Engineer: This site on bacterial acyl carrier protein phosphodiesterase mixes arginines, acidic groups and hydrophobic side chains. How does a small helical binder make up for the water it displaces from such a varied surface?

The target is: MGLIMNFLFHLYLSGNDPQLLTGNLMGDFVKGRIGDDYPPRLRNGIVLHRRIDSFAQNHPLFRQSRQRIDPCFGLWRGVLVDMFYDHLLADEWQNWSPEPLQLYLARARGMVEANRIHLPERLASLVPLIFEALLPSYVGLEGVARALERMSARVRRPNPLAGGAPELEKNITGLRDDFREFVPQVQRDVCRFLAEWSSDYRI

The starting minibinder, 85 residues long, is: MKDKKLKFTEKGLKALIKFLKIVAEQFDYDEEEMVKAFESFYKKGATVQDFQKELNENLGNSAMVSFLSTFIDDLLDNKPEDFIE

The predicted pose of the binder on its target:
Amino acid sequence: MGLIMNFLFHLYLSGNDPQLLTGNLMGDFVKGRIGDDYPPRLRNGIVLHRRIDSFAQNHPLFRQSRQRIDPCFGLWRGVLVDMFYDHLLADEWQNWSPEPLQLYLARARGMVEANRIHLPERLASLVPLIFEALLPSYVGLEGVARALERMSARVRRPNPLAGGAPELEKNITGLRDDFREFVPQVQRDVCRFLAEWSSDYRI
Amino acid sequence: MKDKKLKFTEKGLKALIKFLKIVAEQFDYDEEEMVKAFESFYKKGATVQDFQKELNENLGNSAMVSFLSTFIDDLLDNKPEDFIE
């Protein structure tokens, strides 16, 4: 069972291509090697999802954010930072997009629904929850706490996720500074990815 | 720097095997298959960075990628000479 995390950030980084955005949303629901049965742009979105995760998890600023989290969270610290970055994106959305968050979420959902036939059935059943409840709630600490509780309940073994929301509040200034510096860098990497894909495809 | 290949010490390999067992249980992967894949990959002269890249590209699980990166950071922060050659 895949964890549902950092959806907002992945959607945001996908831009306005419906298939790329949908593929990126699907990323945690596609296990193993990515098959060739998807439309090419949608498949490229799944690849992009994995590239973003690799870039973030190996980035010095993301590592710095992980180091701010209490060691008691162990291997879950990076999962917490992923959630916290979605909060930071939502909380300061006006700094990153001229489009109001609610309008953006409606538009992104429309893109996903247009590609519904490609969604894993489990993800398709979660789309209403994701866009109507989960993502809108990320603006507040209570929404983050509820999201972490949902994640904790979906994990088969005991884990500390449900207690993680206080770490956001405790470390908010440092996490926000890390995030603000990180966003332009991941945006540039996404641009490089898209340029590389377009070049290879035209040849 | 980032292009330099790192190799595990014996203690580092034990820590990584323990990590792989945790991941297999937590995410419903076959433990024996994961350990075998790692051992085969390592015998070919692959490094920590090569293994991170392979897992990221082939497993497609954000939480697992996060776990691996956090595990590697912890190793590097706790007397890396004990874990990485």

Analyst: We can compare each candidate with the template, meaning the best design so far. The structures and binding effects may be plausible, but all are computed, not measured.

Engineer: Binder E25, in helix 1, forms a salt bridge with target R157, and binder F67, in helix 4, rests against target L75 and W76. If we make E25D and F67I, do we lose affinity?

Analyst: No, we are predicted to gain it, and this becomes the template. D25 pairs with target R156 instead, while I67 keeps both hydrophobic partners. The smaller side chains may fit better, but neither can be credited alone.

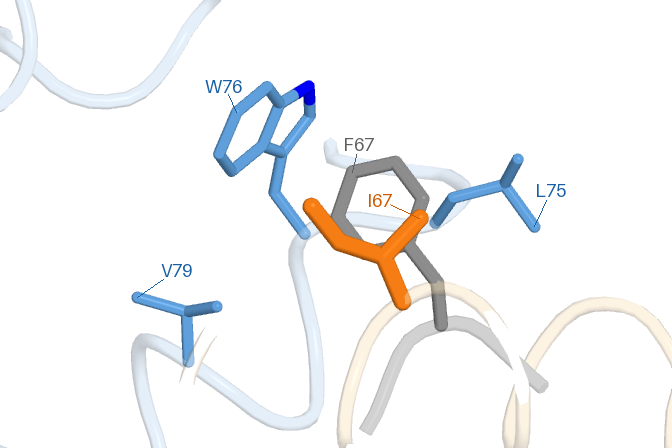
F67I beside target L75, W76 and V79, with the old side chain gray, the new one orange and target residues blue. Only one of the repeated predictions is pictured each time, with dashes for its possible hydrogen bonds; the text follows the consensus of the predictions, so the two can differ.

Engineer: Binder D25 and loop residue D28 both pair with target R156. Relative to the template, is the D25M, D28A candidate tighter or looser?

Analyst: Looser, by prediction. Their backbone hydrogen bonds survive, but both salt bridges disappear, suggesting that negative charge near that arginine helps.

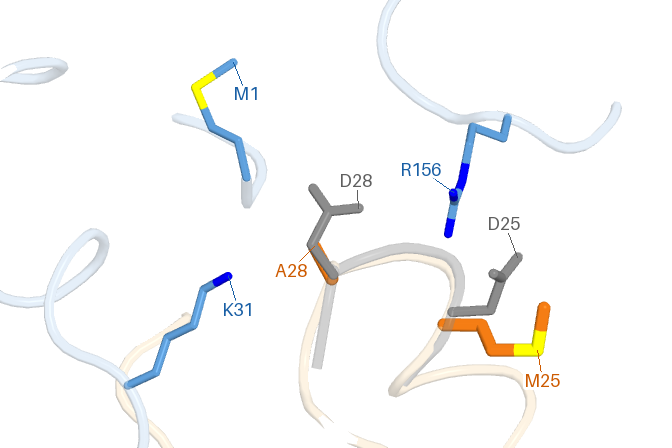
D28A and D25M with target M1, K31 and R156.

Engineer: Binder T70, in helix 4, lies against target L75. True or false: T70I would cost some binding.

Analyst: True, and the predicted loss is large. I70 touches target R66, L75 and R77, but binder F71 loses its contact with L75. The extra bulk may disturb neighboring packing.

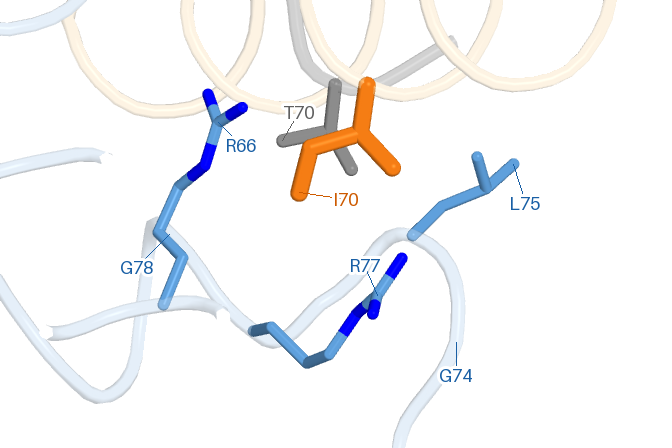
T70I among target R66, L75 and R77.

Engineer: Binder S62, in helix 4, hydrogen-bonds to target D28, H49 and D53. If we make S62H, do we lose affinity?

Analyst: Yes, computed affinity falls. Histidine bonds to target N6, D53 and D82, but gives up the side-chain bonds to target D28 and H49. Binder G60 also loses its backbone bond to H49. A small hydroxyl probably suits this polar cluster better than a ring.

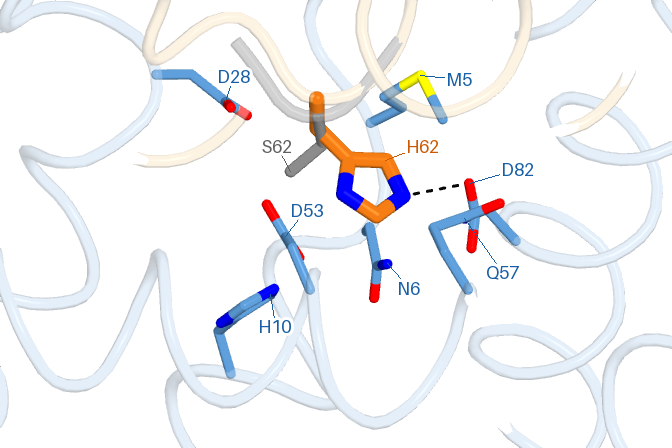
S62H with target N6, D28, D53 and D82.

Engineer: Binder K53, in helix 3, has no steady partner, while I67 meets target L75 and W76. Is the K53R, I67T candidate tighter or looser than the template?

Analyst: Much looser in the model. R53 only grazes target S54, and T67 keeps the same neighbors. Placing a hydroxyl against hydrophobic groups is a likely penalty, though the two replacements aren't separated.

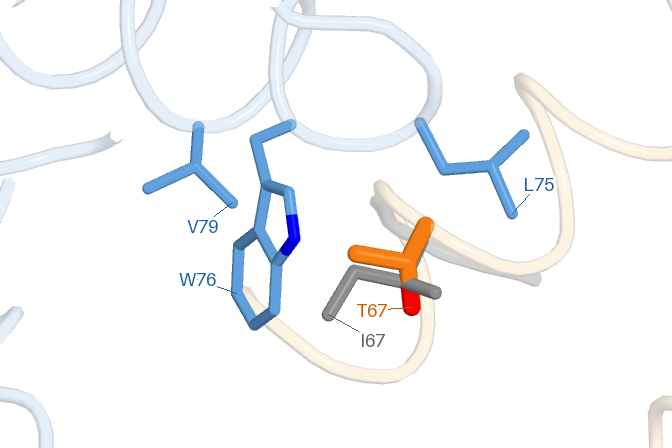
I67T beside target L75, W76 and V79.

Engineer: Binder loop residue N61 brushes target L3, G27 and D28. True or false: N61R would cost some binding.

Analyst: True, binding is predicted to weaken. Arginine bonds to the backbone of target D28 but sits near target K31 and R122, where repulsion may outweigh that bond.

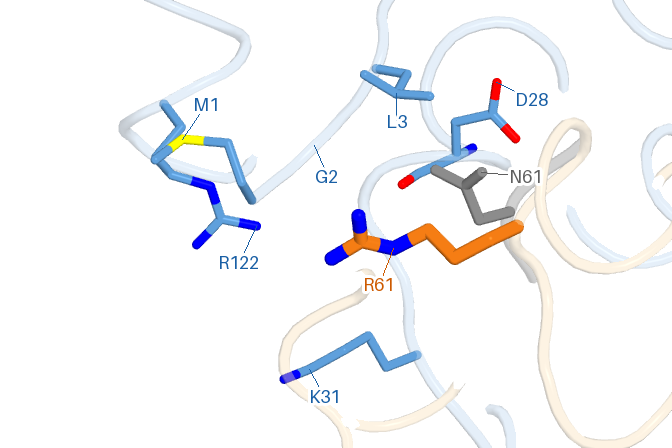
N61R near target D28, K31 and R122.

Engineer: Binder D28 pairs with target R156, and its backbone bonds to target K31. If we make D28E, do we lose affinity?

Analyst: No, predicted affinity is about the same, so the template stays. The longer acid keeps the backbone bond and pairs with target R122, apparently an even trade.

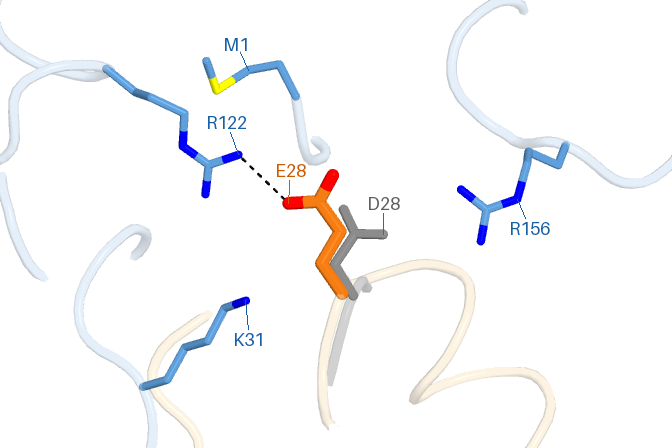
D28E with target K31, R122 and R156.

Engineer: Binder F27, in helix 1, lightly touches target K31, and S62 bonds to its polar cluster. Does combining F27V with S62H give a tighter or looser binder than the template?

Analyst: Far looser, as modelled. V27 has no steady contact, H62 again lacks the bond to target H49, and binder Q26 loses its bonds to the target backbone. Since S62H alone costs less, F27V probably adds to the damage.

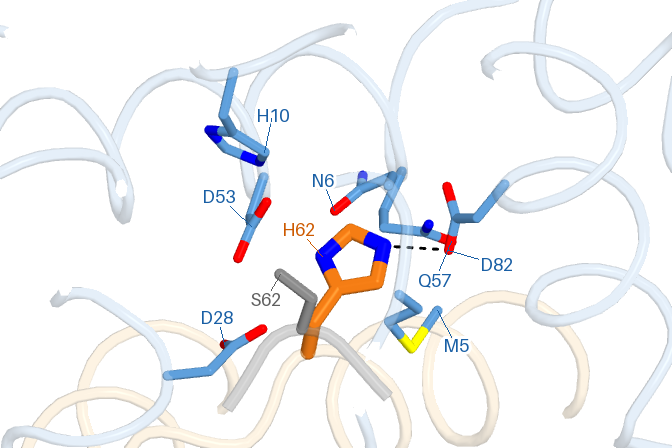
S62H amid target M5, D28, D53 and D82.

Engineer: Next to S62 and its hydrogen bonds, binder A63 touches target M5. True or false: S62T with A63Y would cost some binding.

Analyst: True, predicted binding drops. Threonine keeps serine's partners and tyrosine reaches target I4, V79 and M151, but binder G60 loses its bond to target H49. Crowding from either replacement could be responsible.

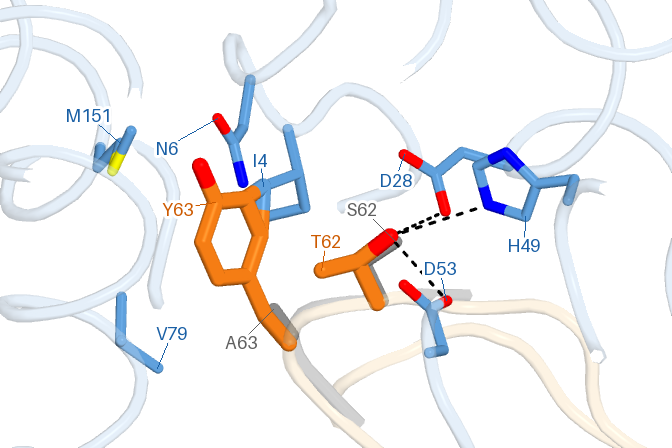
S62T and A63Y with target I4, D28, H49, D53, V79 and M151.

Engineer: Binder F19, in helix 1, leans on target L75, while E57, in helix 3, skims target R50. If we make F19Q and E57K, do we lose affinity?

Analyst: No, the predicted gain is large, and both enter the template. Q19 still touches L75, and the K57 backbone bonds to R50. Binder F27 gains contact with target W76, and I67 with target V79. Improved packing may contribute, but a backbone bond doesn't explain a preference for lysine, and neither replacement is isolated.

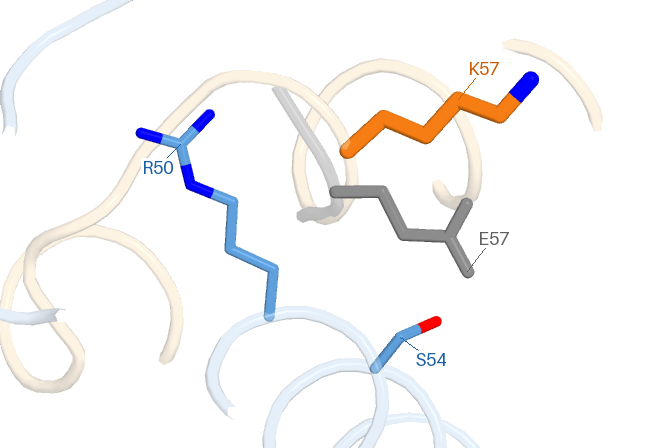
E57K beside target R50 and S54.

Engineer: Binder Q19 touches target L75, and V65, in helix 4, just reaches target D53 and Q57. Relative to the new template, is the Q19I, V65S candidate tighter or looser?

Analyst: Much looser, by prediction. Both positions keep their contacts, so those explain little. Elsewhere, binder F27 loses target W76 and Q26 loses target R157, which may reflect a shift in helix 1.

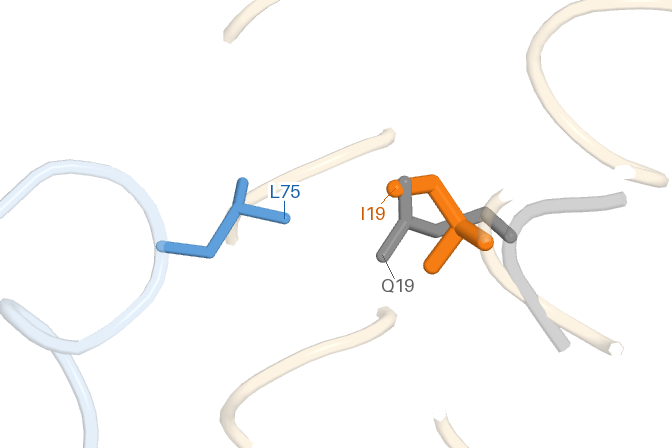
Q19I beside target L75.

Engineer: Binder I67 nestles against target L75, W76 and V79, and D74, also in helix 4, pairs with target R77. True or false: I67F with D74Y would cost some binding.

Analyst: True, the expected loss is large. The modelled complex is too uncertain to assign new contacts. Removing a salt bridge while adding two bulky rings is a possible cause.

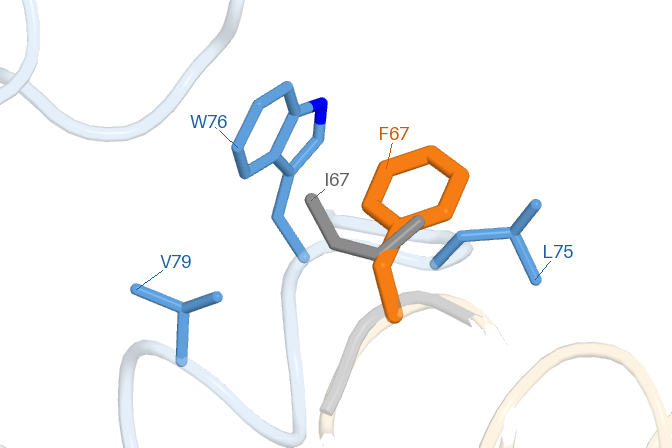
I67F with target L75, W76 and V79.

Engineer: In this template, binder D28 bonds through its backbone to target K31, and A63 touches target I4. If we make D28E and A63L, do we lose affinity?

Analyst: No, computed affinity is roughly kept, and the template stands. E28 retains the backbone bond. L63 meets target L3, M5 and V79 while binder I67 loses V79, so the packing changes may cancel.

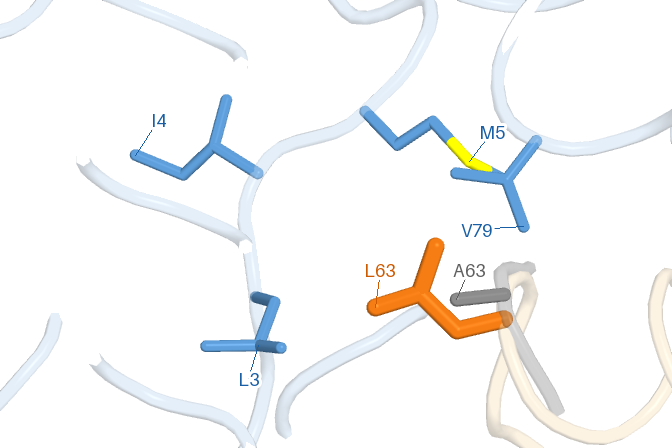
A63L among target L3, I4, M5 and V79.

Engineer: Binder Q52, in helix 3, makes glancing contact with target N58 and R63. Is Q52R tighter or looser than the template?

Analyst: Tighter in the prediction, so it is carried forward. R52 sits near target R63, a like charge, and binder N56 loses its bond to target S54. The contacts don't explain this gain.

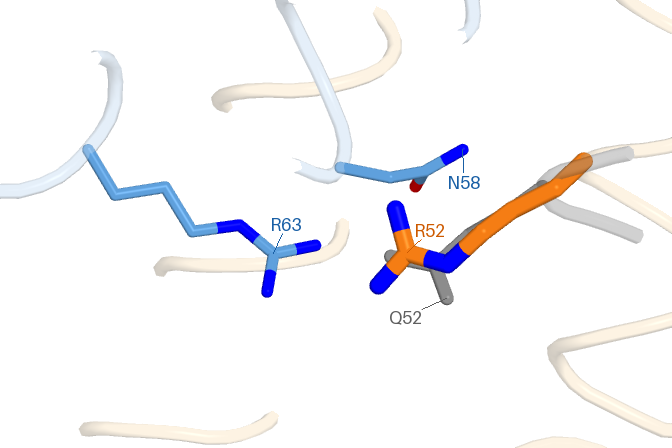
Q52R near target N58 and R63.

Engineer: Binder V65 still only brushes target D53 and Q57. True or false: V65H would cost some binding.

Analyst: False; predicted binding is about level, and the template is unchanged. Histidine lies against target D53 and S54, and binder N56 regains its bond to S54. The position seems to accept a ring without rewarding it.

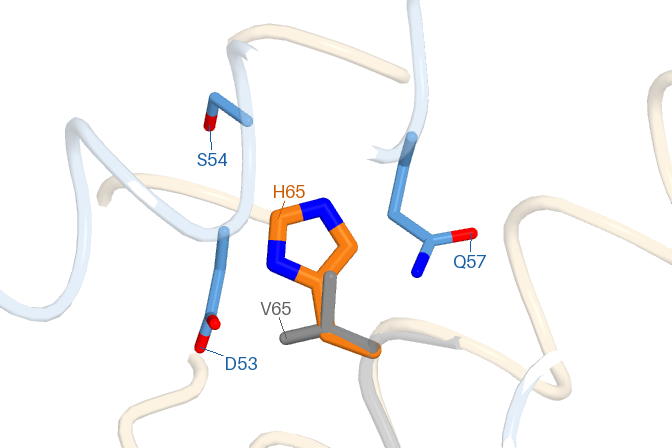
V65H with target D53, S54 and Q57.

Engineer: Which design ranks highest overall?

Analyst: The one carrying F19Q, E25D, Q52R, E57K and F67I. It is predicted to bind far better than the start, with a confidently modelled interface.

Its sequence is: MKDKKLKFTEKGLKALIKQLKIVADQFDYDEEEMVKAFESFYKKGATVQDFRKELNKNLGNSAMVSILSTFIDDLLDNKPEDFIE

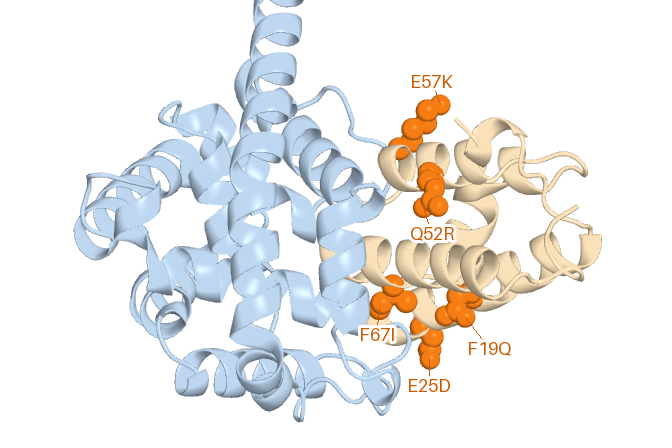
The whole final complex, with the target pale blue, the binder pale orange and side chains that differ from the start as orange spheres.

Engineer: So what does this target want from a binder?

Analyst: The predictions favor a small hydroxyl at binder position 62, bonding to target D28, H49 and D53. Against the target's L75 and W76 patch, they favor a compact hydrophobic residue at 67 and threonine at 70, supported by binder F27 and F71. Acids at binder 25 and 28 face the target's R156 and R157 loop, while those at 73 and 74 pair with target R63, R66 and R77. Binder Q19 and K57 are favored as a pair, and so is R52, for less clear reasons.

The predictions argue against histidine at 62, isoleucine at 70 and arginine at 61. Less directly, paired replacements warn against removing the acids, shrinking F27 or making 67 polar. Extra contacts often bring no predicted gain here when they displace existing ones.